Engineer: The target is the ATP synthase epsilon chain from Burkholderiaceae.

Target sequence: MGQTLLNLTIATPLDMVVNHAAVRALRAEDESGAFGIRPGHAEFLTMLVPSVVRWVAPDGARRFCAVDGGVMTVMGGRVVAIACREAIAGDSLEWLEREVARVRAAQLDAERRVRVETVRLHAQAVRQMLRYLRGPLAPDGQDIPAAKERGQ

Starting minibinder sequence: MRRVLWRERIVRGGVYLATLVLAEDDDGRYIVVYFDPDDDDESPRGLAIDPARQEVRPVDPETVREVRAA

Analyst: Every structure and binding effect described here is predicted by computation, not measured.

Engineer: The starting minibinder is the template, our running best. What does p.Val11Glu do? The binder's Val11, on the first strand, only grazes the target's Val119.

Analyst: Computed binding stays about level, so the template stands. Glu11 finds no steady partner, the pose shifts, and the binder's Leu22 leaves the target's Leu133. Valine's faint contact seems to contribute little.

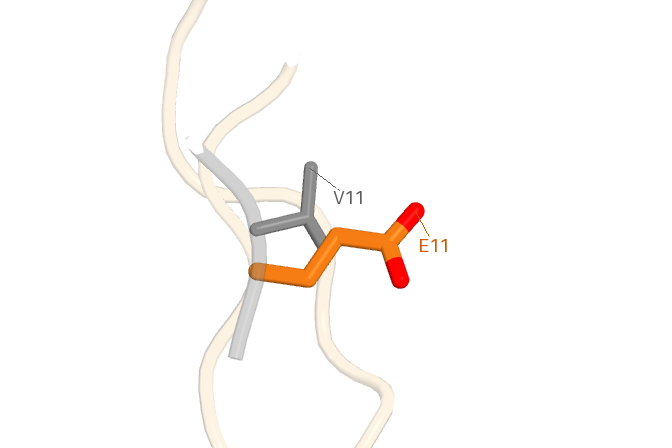
The site of p.Val11Glu, with the old binder overlaid on the new pose and no target residue near enough to draw; close-ups show old side chains gray, new ones orange and target residues blue. These views use one predicted model apiece and draw its polar contacts as dashes; the text counts only contacts that most of the models share.

Engineer: And p.Leu47Phe? Leu47, on the binder's fourth strand, rests against the target's Ala11, Thr12, Pro13 and Ala83.

Analyst: That candidate is far less likely to bind, by the model, and is dropped. No reliable pose emerges, so there are no new contacts to read. A rigid ring may be too bulky for a site that suits leucine.

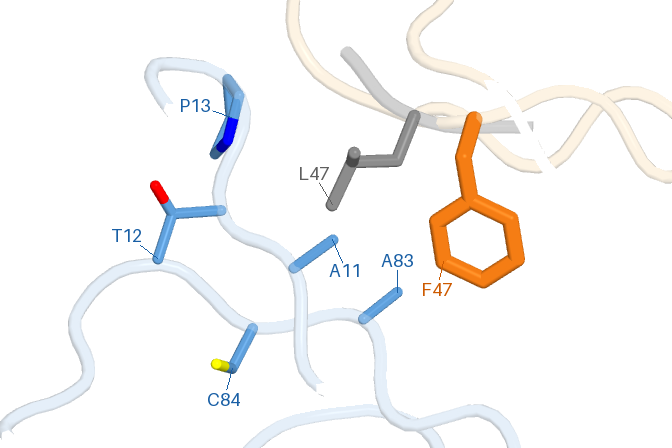
The p.Leu47Phe candidate laid onto the template's pose, by target Ala11, Thr12, Pro13 and Ala83.

Engineer: What about p.Leu17Lys, on the second strand? Leu17's backbone makes a hydrogen bond to the target's Arg85.

Analyst: It is roughly equal by the score, and the template stays. Lys17 hydrogen-bonds to the target's Gln107 instead. Binder Leu22 loses target Leu133, and binder Arg29 loses its bond to the backbone of target Tyr132. The gain and losses may cancel.

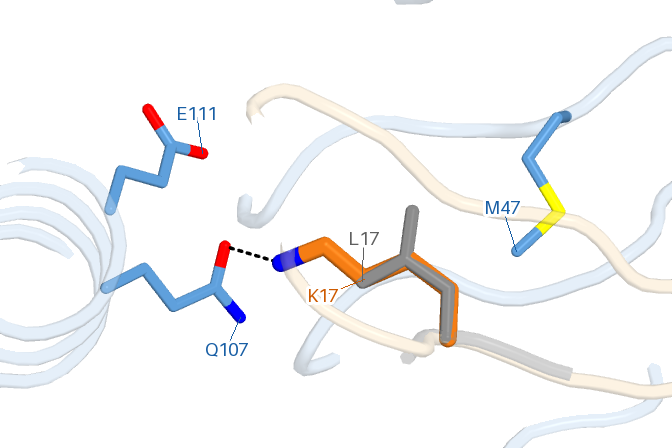
The p.Leu17Lys site near target Met47, Gln107 and Glu111, with the old binder overlaid on the new pose.

Engineer: How does p.Phe35Leu fare? This loop residue lies against the target's Pro13, Cys84 and Arg85, with a backbone hydrogen bond to Arg85.

Analyst: Computed binding goes down sharply, and the mutation is discarded. The model cannot place this candidate with confidence. Leucine is still hydrophobic, but it probably cannot replace a broad, flat ring against proline and the arginine side chain.

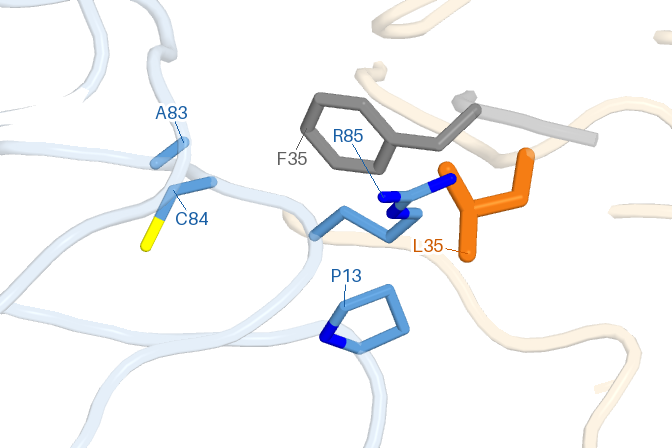
The p.Phe35Leu site with target Pro13, Ala83, Cys84 and Arg85.

Engineer: Take p.Arg12Val. On the first strand, Arg12 leans on the target's Glu31 and forms a salt bridge with it.

Analyst: It performs much like the template in silico and is not adopted. Val12 meets the target's Arg115 and Val119. Binder Glu8 gains a hydrogen bond to target His122, while binder Leu20 and Ile31 reach target Val126 and Leu45, respectively. The salt bridge looks replaceable, perhaps because these contacts compensate.

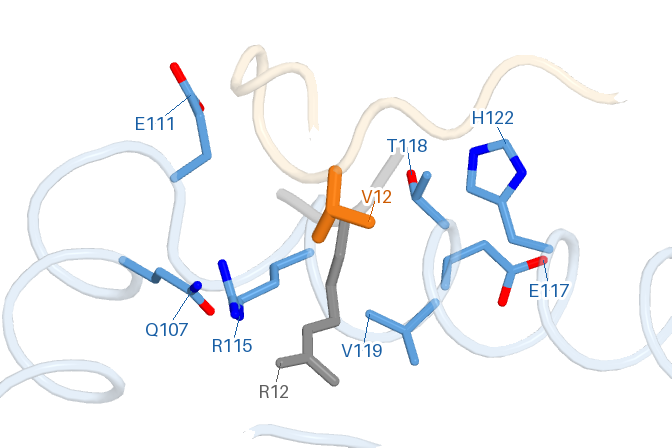
The p.Arg12Val site, with target residues including Arg115, Val119 and His122.

Engineer: What happens with p.Ala23Val? Ala23, on the second strand, has no steady contact with the target.

Analyst: Computed binding goes up, and this candidate becomes the template. Val23 has no lasting partner either, and binder Ile49 loses target Met75, so the contacts don't explain the gain. Valine's beta-branched side chain favors strands and might steady the binder's own sheet.

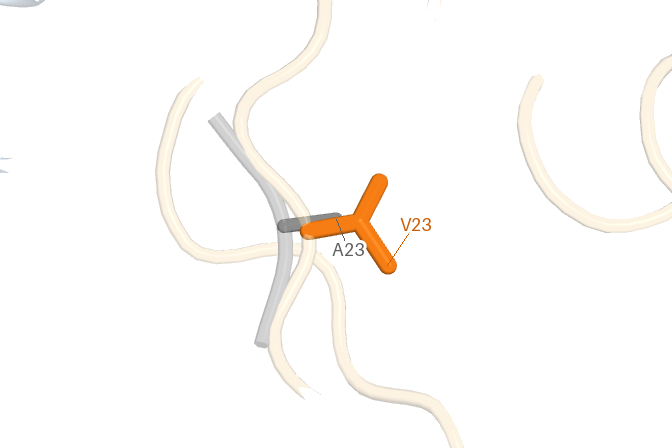
The p.Ala23Val site, with no target residue close enough to draw.

Engineer: On that template, what of p.Asp36Asn? Asp36 sits in a loop and just brushes the target's Arg85.

Analyst: The model finds it about as likely to bind, so we keep aspartate. Asn36 holds no steady contact, while binder Ile31 picks up target Met129. The negative charge apparently adds little, even near an arginine.

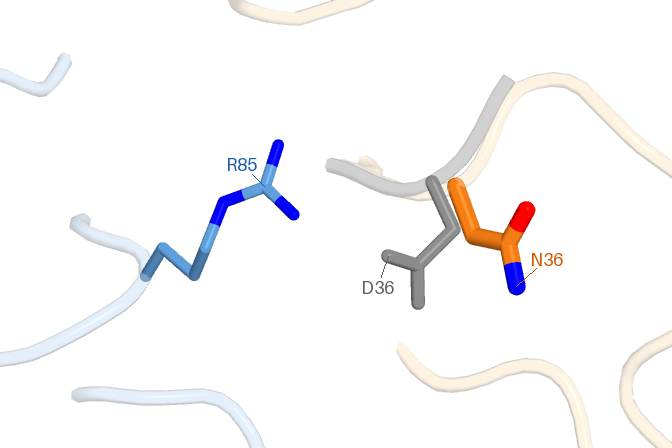
The p.Asp36Asn site beside target Arg85.

Engineer: How about p.Phe35Met? In this template, Phe35 still presses against the target's Pro13, Cys84 and Arg85.

Analyst: It underperforms badly in silico, so phenylalanine stays. Met35 touches the target's Ala83, Cys84 and Arg85 but misses Pro13, and binder Leu17 gains target Met47. Together with the leucine result, this suggests that the site needs the ring's shape as well as its hydrophobicity.

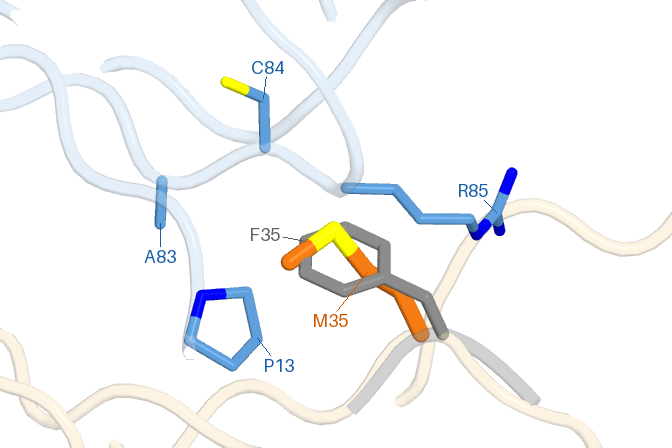
The p.Phe35Met site among target Pro13, Ala83, Cys84 and Arg85.

Engineer: And p.Asp36Glu, which lengthens the acidic side chain that skims the target's Arg85?

Analyst: Computed binding hardly moves, and the template is unchanged. Glu36 also only skims Arg85, and binder Ile31 again gains target Met129. Neither charge nor reach seems to matter much at this position.

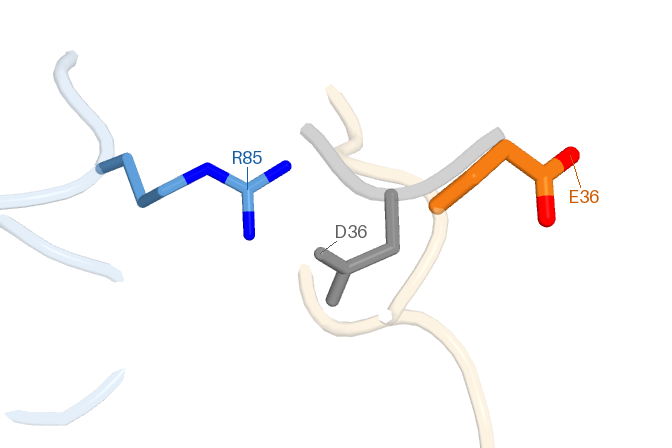
The p.Asp36Glu site next to target Arg85.

Engineer: What does p.Val56Leu give? Val56, on the fifth strand, sits on the target's Thr9, Ala11 and Ala81.

Analyst: This candidate is superior by the score and takes over as the template. Leu56 keeps those partners and reaches the target's Ala83, while binder Ile49 trades Ala83 for target Met75. Binder Arg12 gains a hydrogen bond to target Gln107, and binder Ile31 meets target Met129. A longer hydrophobic side chain probably covers this patch of small residues more fully.

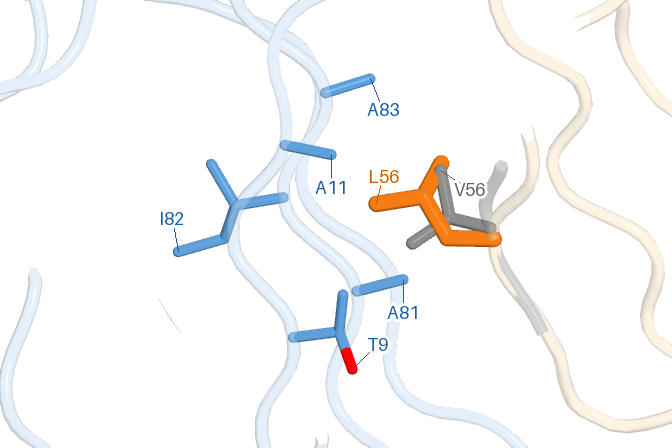
The p.Val56Leu site with target Thr9, Ala11, Ala81, Ile82 and Ala83.

Engineer: Consider p.Asp50Met. Asp50, on the fourth strand, makes only glancing contact with the target's Met75.

Analyst: By the model it is less likely to bind, and we leave it behind. Met50 finds no steady partner. The binder's Trp6, Arg29 and Val33 gain packing, but its Glu8, Ile10 and Arg12 lose the target's Ala125, His122 and Gln107, respectively. The cause is unclear, though an exposed position may suit a polar residue better.

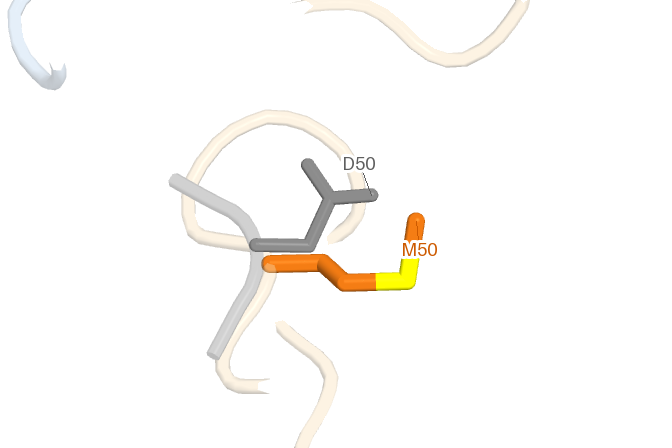
The p.Asp50Met site, with no target residue near enough to show.

Engineer: What about p.Pro44Leu? Pro44 is in a binder loop, with no lasting target contact.

Analyst: It outperforms the template in silico and replaces it. Leu44 has no steady partner either. Binder Leu17 and Phe35 lose their backbone hydrogen bonds to target Arg85, and binder Arg45 leaves target Leu14, so the contacts offer no explanation. Removing proline's backbone constraint may let the loop settle differently.

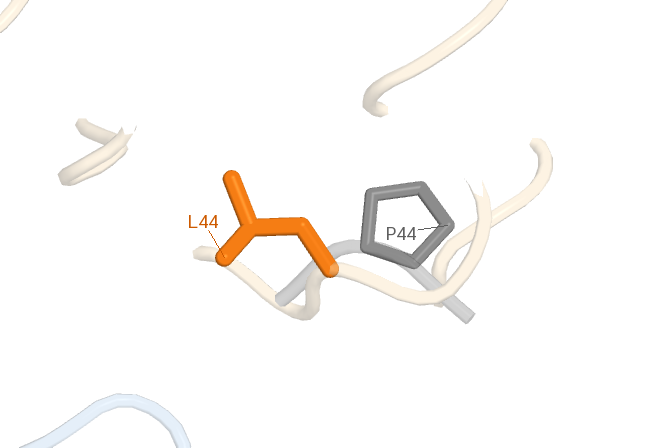
The p.Pro44Leu site, with no target residue within drawing range.

Engineer: How does p.Gln54Asp compare? Gln54, on the fifth strand, lies against the target's Val79.

Analyst: It is inferior by the score, so glutamine remains. Asp54 keeps Val79 and hydrogen-bonds to the target's Asn7 and His20. Binder Ile49 swaps target Met75 for Ala83, and binder Leu56 gains target Ile10. The new bonds may not repay the cost of pulling a charged group out of water.

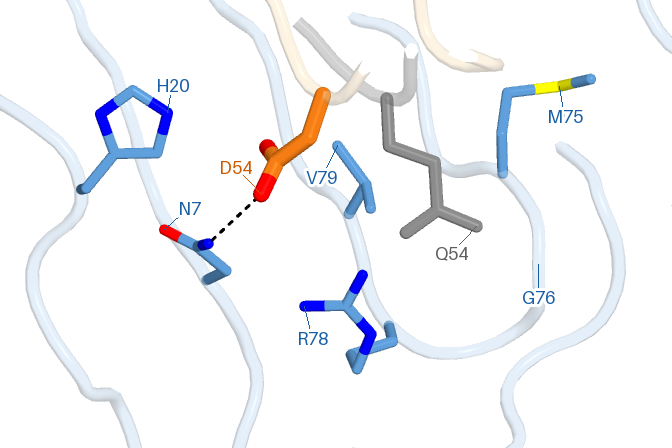
The p.Gln54Asp site, with target residues including Asn7, His20 and Val79.

Engineer: And p.Leu56Glu? In the current template, Leu56 covers the target's Thr9, Ala11 and Ala81.

Analyst: Computed binding goes down steeply, and leucine is retained. Glu56 touches the target's Thr9, Ala11 and Ala83, with a hydrogen bond to the Ala83 backbone. Binder Asp36 gains a salt bridge to target Arg85, but binder Trp6, Ile10 and Ile49 each lose some packing. Burying a carboxylate on this largely nonpolar patch is probably costly.

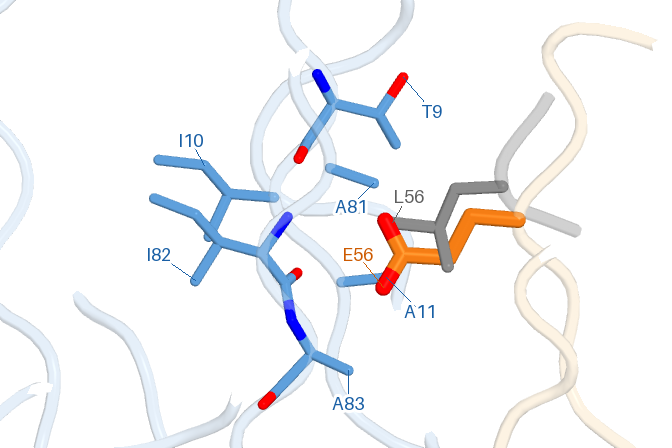
The p.Leu56Glu site, with target residues including Thr9, Ala11, Ala81 and Ala83.

Engineer: What comes of p.Gly14Val? Gly14 is a loop residue in light contact with the target's Val114.

Analyst: In silico it is on a par with the template, which stays. Val14 settles against the target's Glu111 and Val114, while binder Val15 loses target Ala110. The loop seems to exchange one contact with this helical region for another.

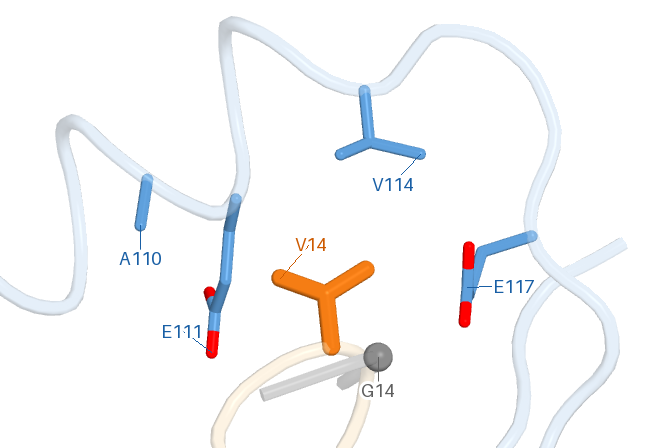
The p.Gly14Val site near target Ala110, Glu111, Val114 and Glu117.

Engineer: What of p.Leu47Tyr? The binder's Leu47 still nestles among the target's Ala11, Thr12, Pro13 and Ala83.

Analyst: The candidate is far inferior by the score and is set aside. Tyr47 keeps Ala11 and Thr12 and hydrogen-bonds to the Thr12 backbone, but loses Pro13 and Ala83. Binder Val15, Ile49 and Leu56 also lose contacts. As with phenylalanine, the ring likely fits poorly and may disturb neighboring packing.

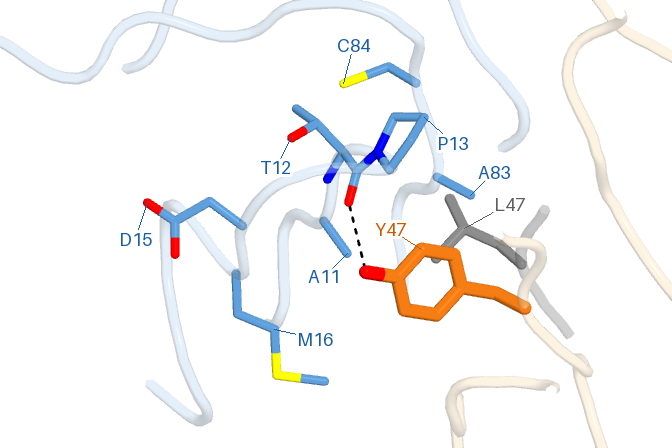
The p.Leu47Tyr site, with target residues including Ala11, Thr12, Pro13 and Ala83.

Engineer: How about p.Val11Ile? The binder's Val11 now makes faint contact with the target's Thr118 and His122.

Analyst: Computed binding is essentially unchanged, so valine stays. Ile11 has no steady partner. Since glutamate was also tolerated, this position appears peripheral.

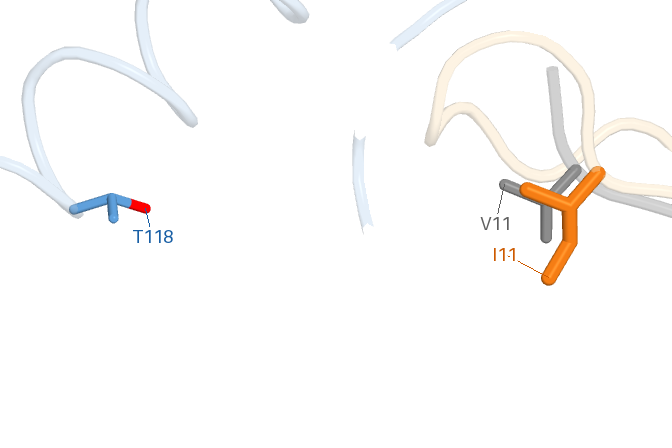
The p.Val11Ile site near target Thr118.

Engineer: And p.Gly46Glu? Gly46, on the fourth strand, only just meets the target's Pro13.

Analyst: The model rates it much less likely to bind, and glycine is kept. Glu46 makes no steady contact, and binder Phe35 gains target Ala83, which doesn't account for the drop. Glycine may provide room or backbone flexibility needed next to binder Leu47.

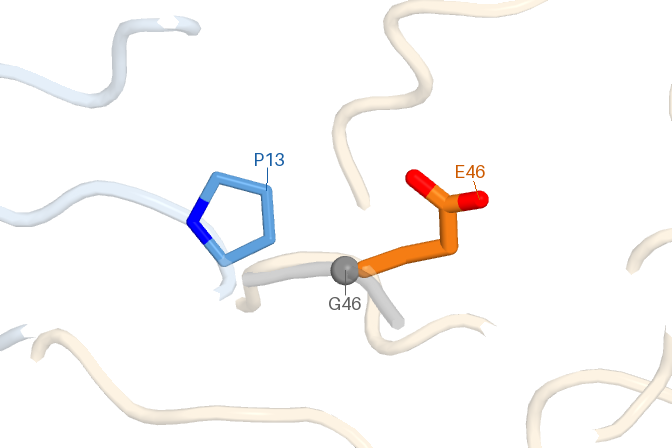
The p.Gly46Glu site beside target Pro13.

Engineer: Which design is best overall?

Analyst: The one carrying p.Ala23Val+p.Pro44Leu+p.Val56Leu. It far outperforms the starting minibinder in silico, and its interface is predicted with confidence.

Final sequence: MRRVLWRERIVRGGVYLATLVLVEDDDGRYIVVYFDPDDDDESLRGLAIDPARQELRPVDPETVREVRAA

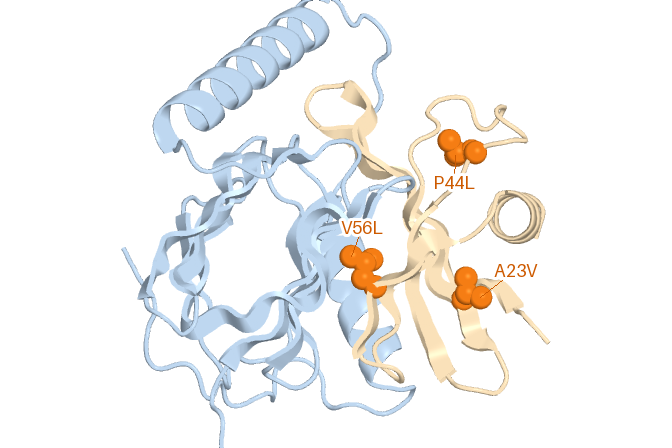
The final complex, with the target pale blue, the binder pale orange and side chains that differ from the start as orange spheres.

Engineer: So what does this target want from a binder?

Analyst: The predictions favor a closely fitted hydrophobic sheet. They prefer the binder's Phe35 ring against the target's Pro13, Cys84 and Arg85, and its Leu47 against the target's Ala11, Thr12, Pro13 and Ala83. At binder position 56, leucine does better than valine over the target's Thr9, Ala11 and Ala81.

Binder Trp6, Leu20, Leu22, Ile31, Val33, Ile49 and Pro51 extend the packing across the target's Val71, Met75, Met129, Tyr132 and Leu133, though none was mutated. Val23 and Leu44 are favored without steady target contacts, while binder positions 11, 12, 14, 17 and 36 tolerate the changes tried.

On the binder, the predictions argue against aromatic rings at 47, leucine or methionine at 35, acidic residues at 46, 54 or 56, and methionine at 50. Extra hydrogen bonds do not appear to rescue a side chain whose shape or charge is unsuited to its site.